# Dressing a three-helix minibinder for a CheY-like protein

A tyrosine is the most distinctive feature of this site: a broad aromatic side chain on a helix, followed by a run of greasy residues and then an acidic one. A binder here has to cover oil and answer charge at once. The helix belongs to a CheY-like chemotaxis protein from Sphingomicrobium, and proteins of this family typically act as signaling switches controlled by phosphorylation.

The target sequence: MPDDKRQKILVVEDEYLIALDITHTLEDAGFLVVGPHETVADSLEQLAEGMPDCAILDVQLDGEDIELVAVALTNNQVPIIFHSGHAKPSDLEQRFPGSYFCGKPCTPSHLIQTLRTAVSR

The binder is a 65-residue minibinder, and this is where it started: RLSRAKAEAIRRIAERALRESPGEEAAFRRFMEEASRLYGMRRAEEYEGMYRRLFRRLLRAYRAR

Computed backbone of the complex, before any changes:
């Protein structure tokens, strides 16, 4: 267990208000937010400094390929919650089996329920 | 990391809406309209719950001053 007992959750989201709402939701539930980061490059740089306990990844990150972050997380056995709007999760389910999904918009209760399930495995 | 400039902008929108509106619901509606325009959020009405959470948090911070 790290010295800070709060679980660390990486958030990758490029829409400011959505990122802020997710941050507030996580902090109110007792999690430590890593980020939020708006780009794949910033996210990978963060991961080079240490792995989170779970990550919430925006499927539609401003034309960037979120898969690069997802691969890094999977290689380090970090569970992933994909935050998707109209994007089909079927390709992501095949590429990242065992990952979780939350729609956009995602309610605080659903996000926290999903997150608690993901980090307990 | 989230931008300090963006954080200050959203706070100013909420404060102005509170000063210039006849009540909290009117202030909230103005806040939602202005914030969604500034940040370019499509389908803003689908995110009403998000906007209410944000507005309530900003209102609490404003009143604590």
């Amino acid at each position: 267990m790290p010295d800070d007992k709060r679980q660390k959750i990486l958030v990758v989201e490029d829409e400011y208000l959505i990122a802020l709402d997710i941050t507030h939701t996580l902090e109110d539930a007792g999690f430590l937010v890593v980020g939020p980061h708006e780009t794949v490059a910033d996210s990978l740089e963060q991961l080079a400094e240490g792995m989170p306990d779970c990550a919430i990844l925006d499927v539609q990150l401003d034309g960037e390929d979120i898969e690069l972050v997802a691969v890094a997380l999977t290689n380090n056995q970090v569970p992933i919650i994909f935050h998707s709007g109209h994007a089909k999760p079927s390709d992501l389910e095949q590429r990242f089996p065992g990952s979780y999904f939350c729609g956009k918009p995602c309610t605080p209760s659903h996000l926290i329920q999903t997150l608690r399930t993901a980090v307990s495995r | 990391r989230l931008s300090r400039a963006k954080a200050e902008a959203i706070r100013r929108i909420a404060e102005r809406a509170l000063r210039e509106s006849p009540g909290e619901e009117a202030a909230f509606r103005r806040f939602m309209e202005e914030a969604s325009r500034l940040y370019g959020m499509r389908r803003a009405e689908e995110y009403e719950g998000m906007y209410r959470r944000l507005f309530r948090r900003l209102l609490r911070a404003y009143r604590a001053r």

On the target, the tyrosine is Tyr16, the greasy run is Leu17 to Leu20, and the acid is Asp21. His24 and Asp28 lie further along, with loops around Pro36 and Pro105 at the edges. The starting binder laid Leu2, Lys6 and Tyr39 against Tyr16, set Met41, Tyr47 and Met50 on the greasy stretch, and aimed Arg53 and Arg57 at the acids. Every structure and every change in binding described here was computed, not measured. Each mutant was compared with the best design so far, the baseline.

## M41I

The M41I mutant was predicted to associate with the target far less readily than the baseline, which stayed as it was. Met41, in a binder loop, had covered the target's Leu17 and Ile18; Ile41 kept only Leu17. The binder's Tyr39 and Met50 also lost their contact with Leu17. Isoleucine is shorter and stiffer than methionine, which may be why it covered less.

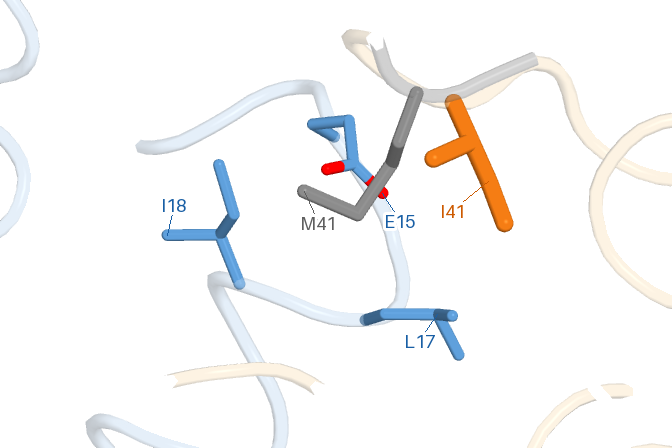
The M41I edit in close-up, with the target's Glu15, Leu17 and Ile18. Dashes in these pictures mark polar contacts in a single prediction; the text counts only contacts that most of the models share.

## R57F

Against the baseline, R57F was predicted to leave a poorer binder, so Arg57 was kept. On the binder's third helix, Arg57 had rested on the target's His24 and formed a salt bridge with Asp28. Phe57 still rested on His24, but an uncharged ring cannot pair with an acid, and the lost salt bridge is the likely cost.

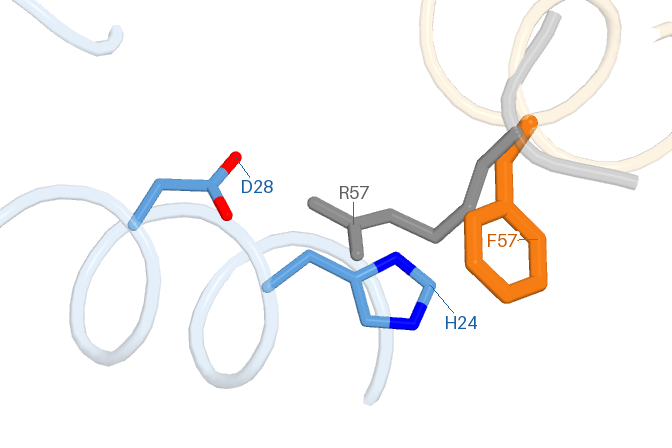
The R57F edit in close-up, with the target's His24 and Asp28.

## K6W

The binder was altered by K6W, yet its predicted grip on the target was about the same, and the baseline did not change. Lys6, on the first helix, had touched only Tyr16. Trp6 spread over the target's Tyr16, Ala19, Leu20 and Pro36, but the whole binder shifted. Arg1 lost its backbone hydrogen bond with Pro36, and Ala7 lost its own to Tyr16. The large ring's new contacts were perhaps offset by those losses.

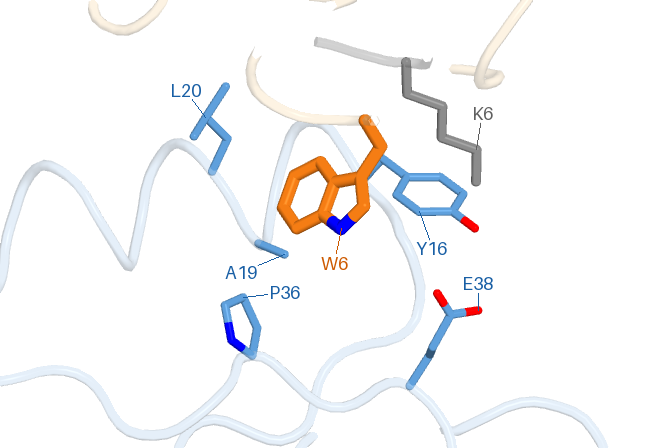
The K6W edit in close-up, with the target's Tyr16, Ala19, Leu20, Pro36 and Glu38.

## Y39F

Y39F on the target was a probable improvement, and it became the new baseline. Residue 39, on the binder's second helix, lay against the target's Tyr16 and Leu17 both before and after. The edit removed only a hydroxyl, for which no polar partner had been predicted, so a less polar ring may simply suit this greasy patch better. The binder's Leu2 also picked up a contact with Thr23.

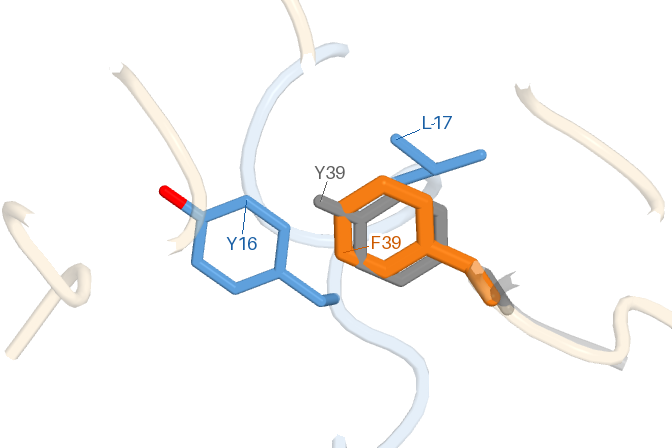
The Y39F edit in close-up, with the target's Tyr16 and Leu17.

## M50Y

In terms of predicted binding, M50Y was a step backward from the baseline, and Met50 stayed. From the third helix, Met50 had covered the target's Leu17, Ile18 and Asp21. Tyr50 gave up Leu17 but reached Lys104 and Pro105, with hydrogen bonds to His83 and to the backbone of Cys106. The binder shifted as well, and its end loosened: Arg1 lost its bond with Pro36, and Leu2 its contacts with Tyr16 and Leu20. The bulkier ring may have forced that trade.

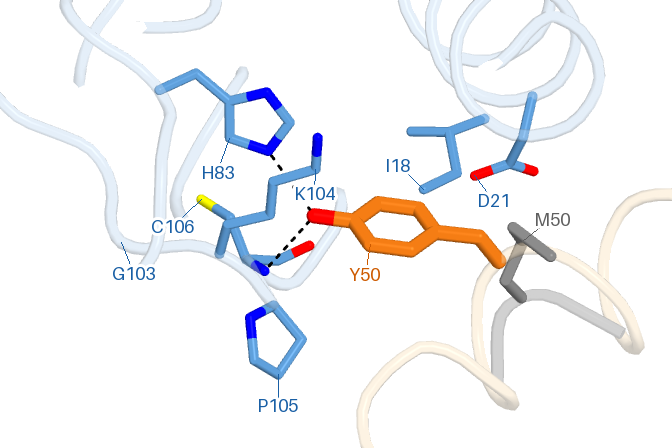
The M50Y edit in close-up, with the target's Ile18, Asp21, His83, Gly103, Lys104, Pro105 and Cys106.

## R1E

With R1E adopted, the binder was expected to hold the target much more loosely, so the edit was dropped. Arg1, in the loop at the binder's start, had shared a backbone-to-backbone hydrogen bond with the target's Pro36. Glu1 made no steady contact, and Leu2 lost Thr23. The missing bond did not involve the side chain, so the contacts explain this only in part; a negative charge near an acid-bearing site may also have been unwelcome.

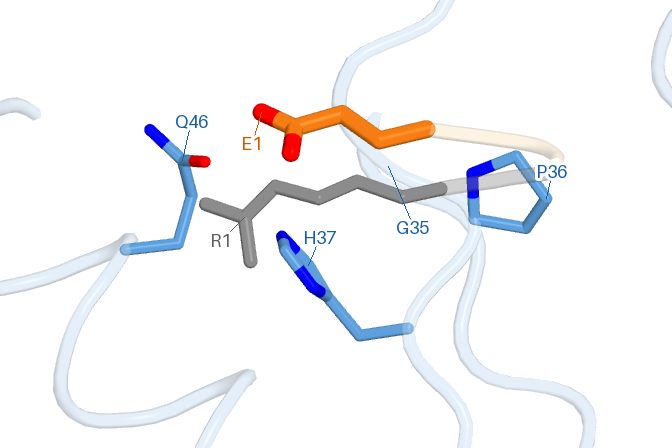
The R1E edit in close-up, with the target's Gly35, Pro36, His37 and Gln46.

## K6W, with Phe39 in place

Tried again on the new baseline, the K6W mutant was predicted to associate far less readily than the design it came from. Lys6 was kept. This time Trp6 covered only the target's Tyr16 and Pro36. The binder shifted again, costing Arg1 its bond with Pro36 and Leu2 its contacts with Tyr16 and Leu20. The binder's Glu46 gained a hydrogen bond to His86, apparently not enough to compensate. Why the penalty was so much larger than before is not clear from the contacts.

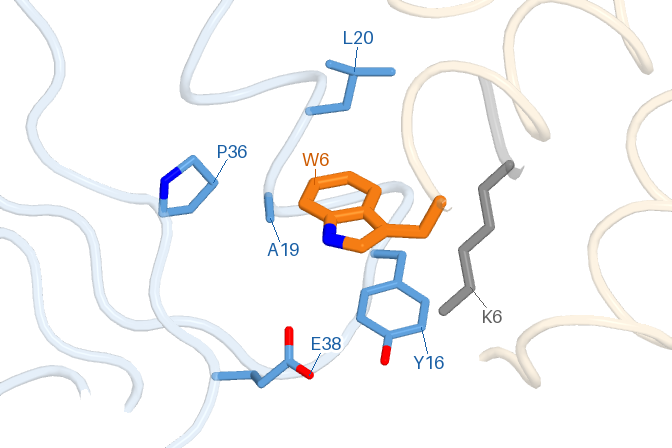
The K6W edit on the Phe39 design in close-up, with the target's Tyr16, Ala19, Leu20, Pro36 and Glu38.

## Y47S

Against the baseline, Y47S was predicted to leave a poorer binder, and Tyr47 stayed. Tyr47, on the third helix, had bridged the target's Ile18 and Pro105. Ser47 made no steady contact with either, plausibly because so small a side chain leaves the space empty.

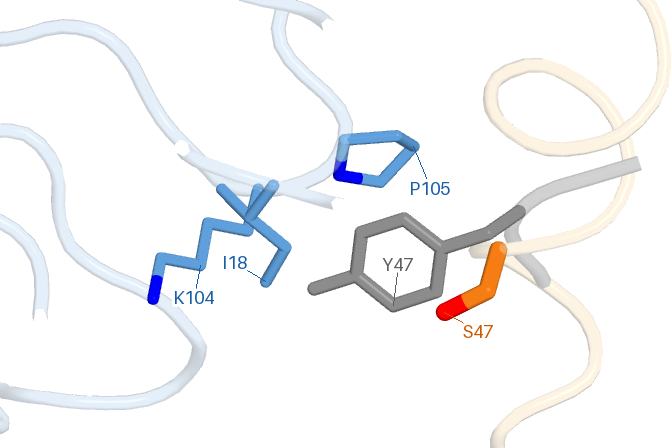
The Y47S edit in close-up, with the target's Ile18, Lys104 and Pro105.

## R57N

The binder was altered by R57N, and its predicted grip on the target was loosened; the edit was not carried forward. In this baseline Arg57 touched and hydrogen-bonded to His24 while pairing with Asp28. Asn57 kept only the touch on His24, since it has no charge to offer the acid. Arg1 and Leu2 also lost contacts at the other end of the binder, so the salt bridge may not be the whole story.

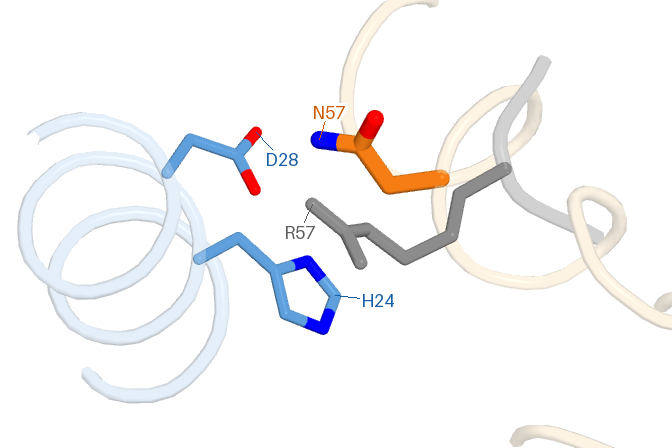
The R57N edit in close-up, with the target's His24 and Asp28.

## R42K

R42K on the target was a probable wash, and the baseline kept Arg42. In its loop, Arg42 had formed a salt bridge with the target's Glu15. Lys42 carries the same charge but made no steady contact, which suggests that this salt bridge contributed little to the predicted binding.

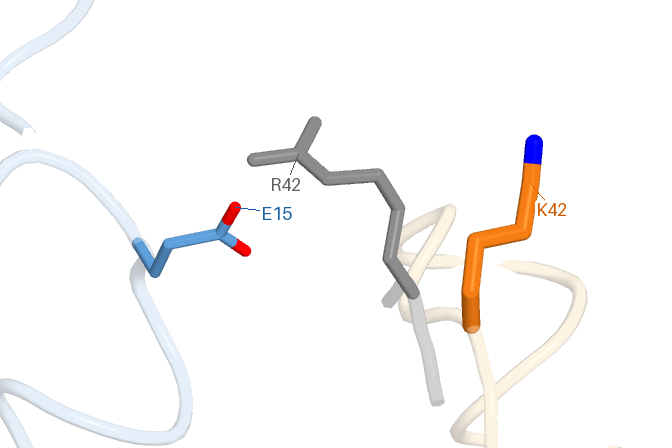
The R42K edit in close-up, with the target's Glu15.

## R57K

In terms of predicted binding, R57K was a step backward from the baseline, so Arg57 survived once more. Lys57 still touched the target's His24 and kept the salt bridge with Asp28, but the hydrogen bond to His24 was gone. Lysine has fewer hydrogen-bonding groups than arginine and may be unable to serve both partners.

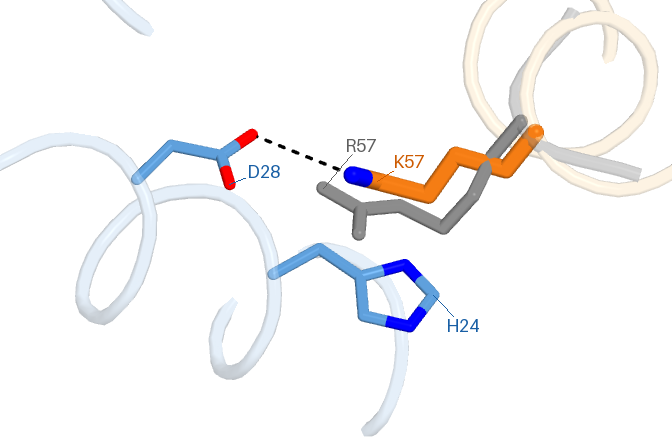
The R57K edit in close-up, with the target's His24 and Asp28.

## Y47R

With Y47R adopted, the binder was expected to hold the target far more loosely, and Tyr47 remained. The model could not place this mutant reliably, so its contacts cannot be read. One plausible reason is that a charged side chain fits poorly where tyrosine had covered Ile18 and Pro105.

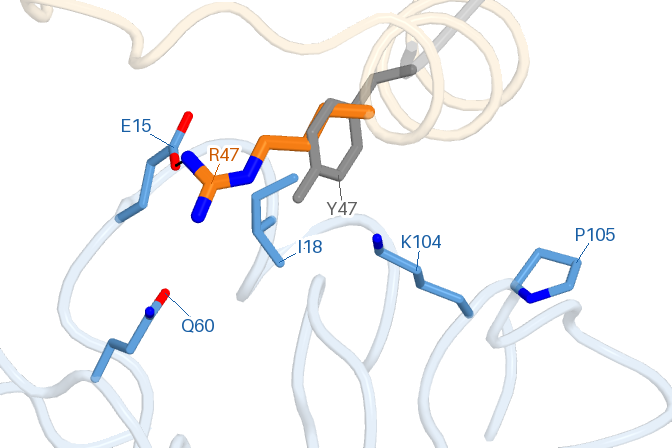
The Y47R edit in close-up, with the target's Glu15, Ile18, Gln60, Lys104 and Pro105.

## M50I

The M50I mutant was predicted to associate with the target far less readily than the baseline, which kept Met50. Ile50 stayed against Asp21 and gained Pro105, but it left Leu17 and Ile18. Around it, the binder's Phe39 lost Leu17 and Met41 lost Ile18. The shorter, branched side chain probably could not span the same greasy stretch.

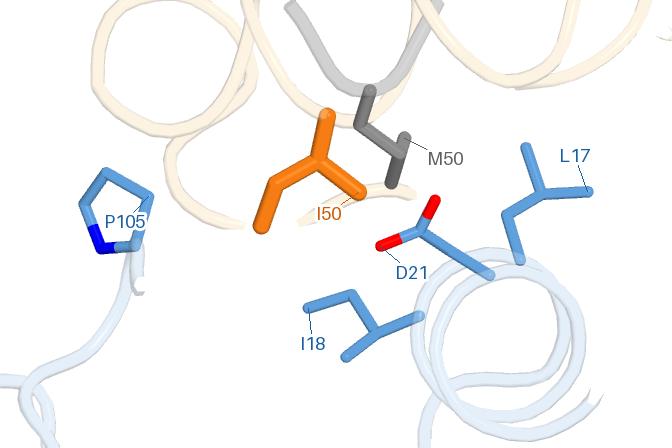
The M50I edit in close-up, with the target's Leu17, Ile18, Asp21 and Pro105.

## R53K

Against the baseline, R53K was predicted to leave a much poorer binder, and it was set aside. Arg53, on the third helix, had paired with the target's Asp21 and rested on Pro108. Lys53 lost both and hydrogen-bonded to Thr25 instead. The positive charge was still there, so charge alone appears not to be enough here.

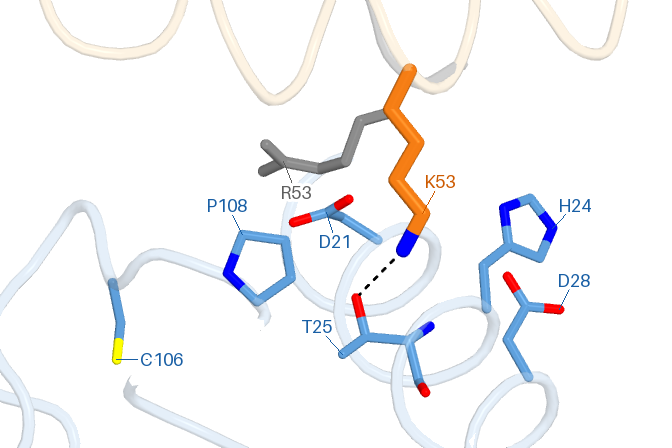
The R53K edit in close-up, with the target's Asp21, His24, Thr25, Asp28, Cys106 and Pro108.

## R53N

The binder was altered by R53N, and its predicted grip on the target was greatly loosened. Arg53 stayed. No dependable placement came out of the model, so the new contacts are unknown. Asparagine is shorter and uncharged, and so could not have replaced the salt bridge with Asp21.

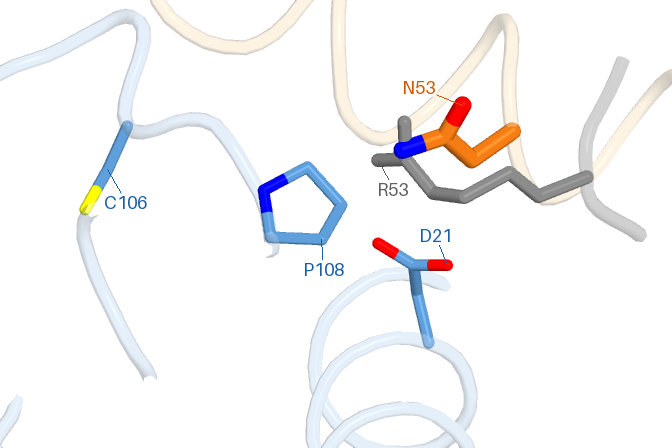
The R53N edit in close-up, with the target's Asp21, Cys106 and Pro108.

## R53M

R53M on the target was a probable impairment, and a large one, so the baseline held. Again the model gave no placement worth trusting. Methionine is long and greasy but has no charge to offer Asp21, which is the likely problem.

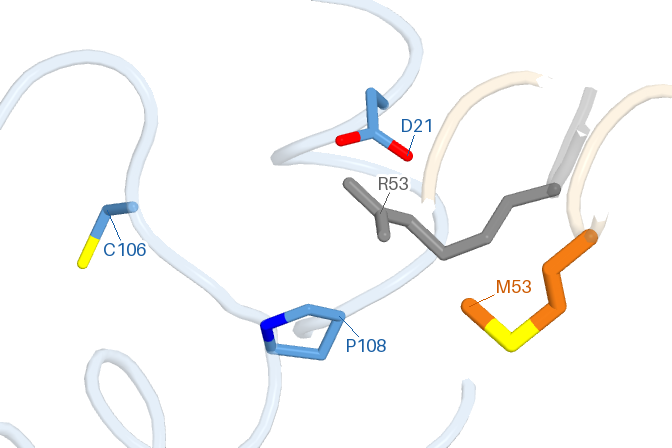
The R53M edit, laid onto the earlier design's pose, with the target's Asp21, Cys106 and Pro108.

## I10L

In terms of predicted binding, I10L was an improvement over the baseline, and it was carried forward. Ile10, on the first helix, had only grazed the target's Leu17. Leu10 settled firmly against it. The two side chains are equally greasy and equal in size, so the difference probably lies in their shape.

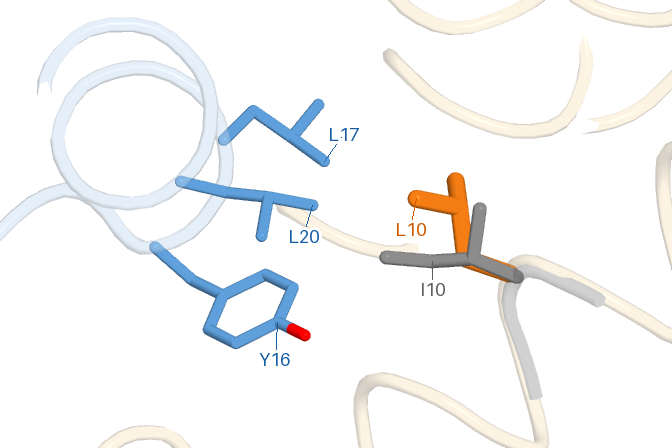
The I10L edit in close-up, with the target's Tyr16, Leu17 and Leu20.

## The design that emerged

The overall best design carries two edits, Y39F and I10L, and is predicted to bind far better than the starting binder. Its sequence: RLSRAKAEALRRIAERALRESPGEEAAFRRFMEEASRLFGMRRAEEYEGMYRRLFRRLLRAYRAR

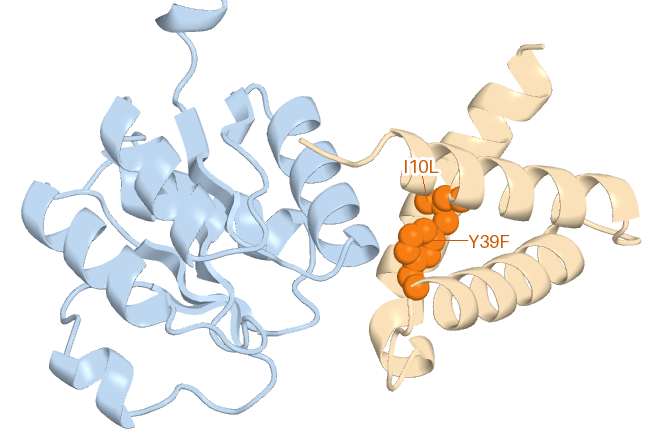
The whole final complex, with the target in pale blue, the binder in pale orange, and the side chains that differ from the start as orange spheres.

## What this target wants from a binder

The predictions favor a greasy center with arginines beside it. Against the target's Tyr16 and Leu17, position 39 favors an aromatic ring without a hydroxyl, and position 10 favors leucine over isoleucine. Positions 41 and 50 favor methionine: isoleucine fared far worse at both, and tyrosine also fell short at 50. Position 47 favors tyrosine over small serine or charged arginine, to cover Ile18 and Pro105.

Position 53 calls for arginine facing Asp21 and Pro108; lysine, asparagine and methionine all did far worse. Position 57 also favors arginine, which can serve His24 and Asp28 together, where phenylalanine, asparagine and lysine each lost part of that.

At the edges, avoid a glutamate at position 1. Be wary of tryptophan at position 6, which was neutral in one background and strongly unfavorable in another, with the binder shifting both times. Position 42 tolerated lysine in place of arginine, so it may be a freer place to vary. Leu2, Ala7, Tyr51 and Leu54 also touch the target, but they were never varied, so their importance remains open.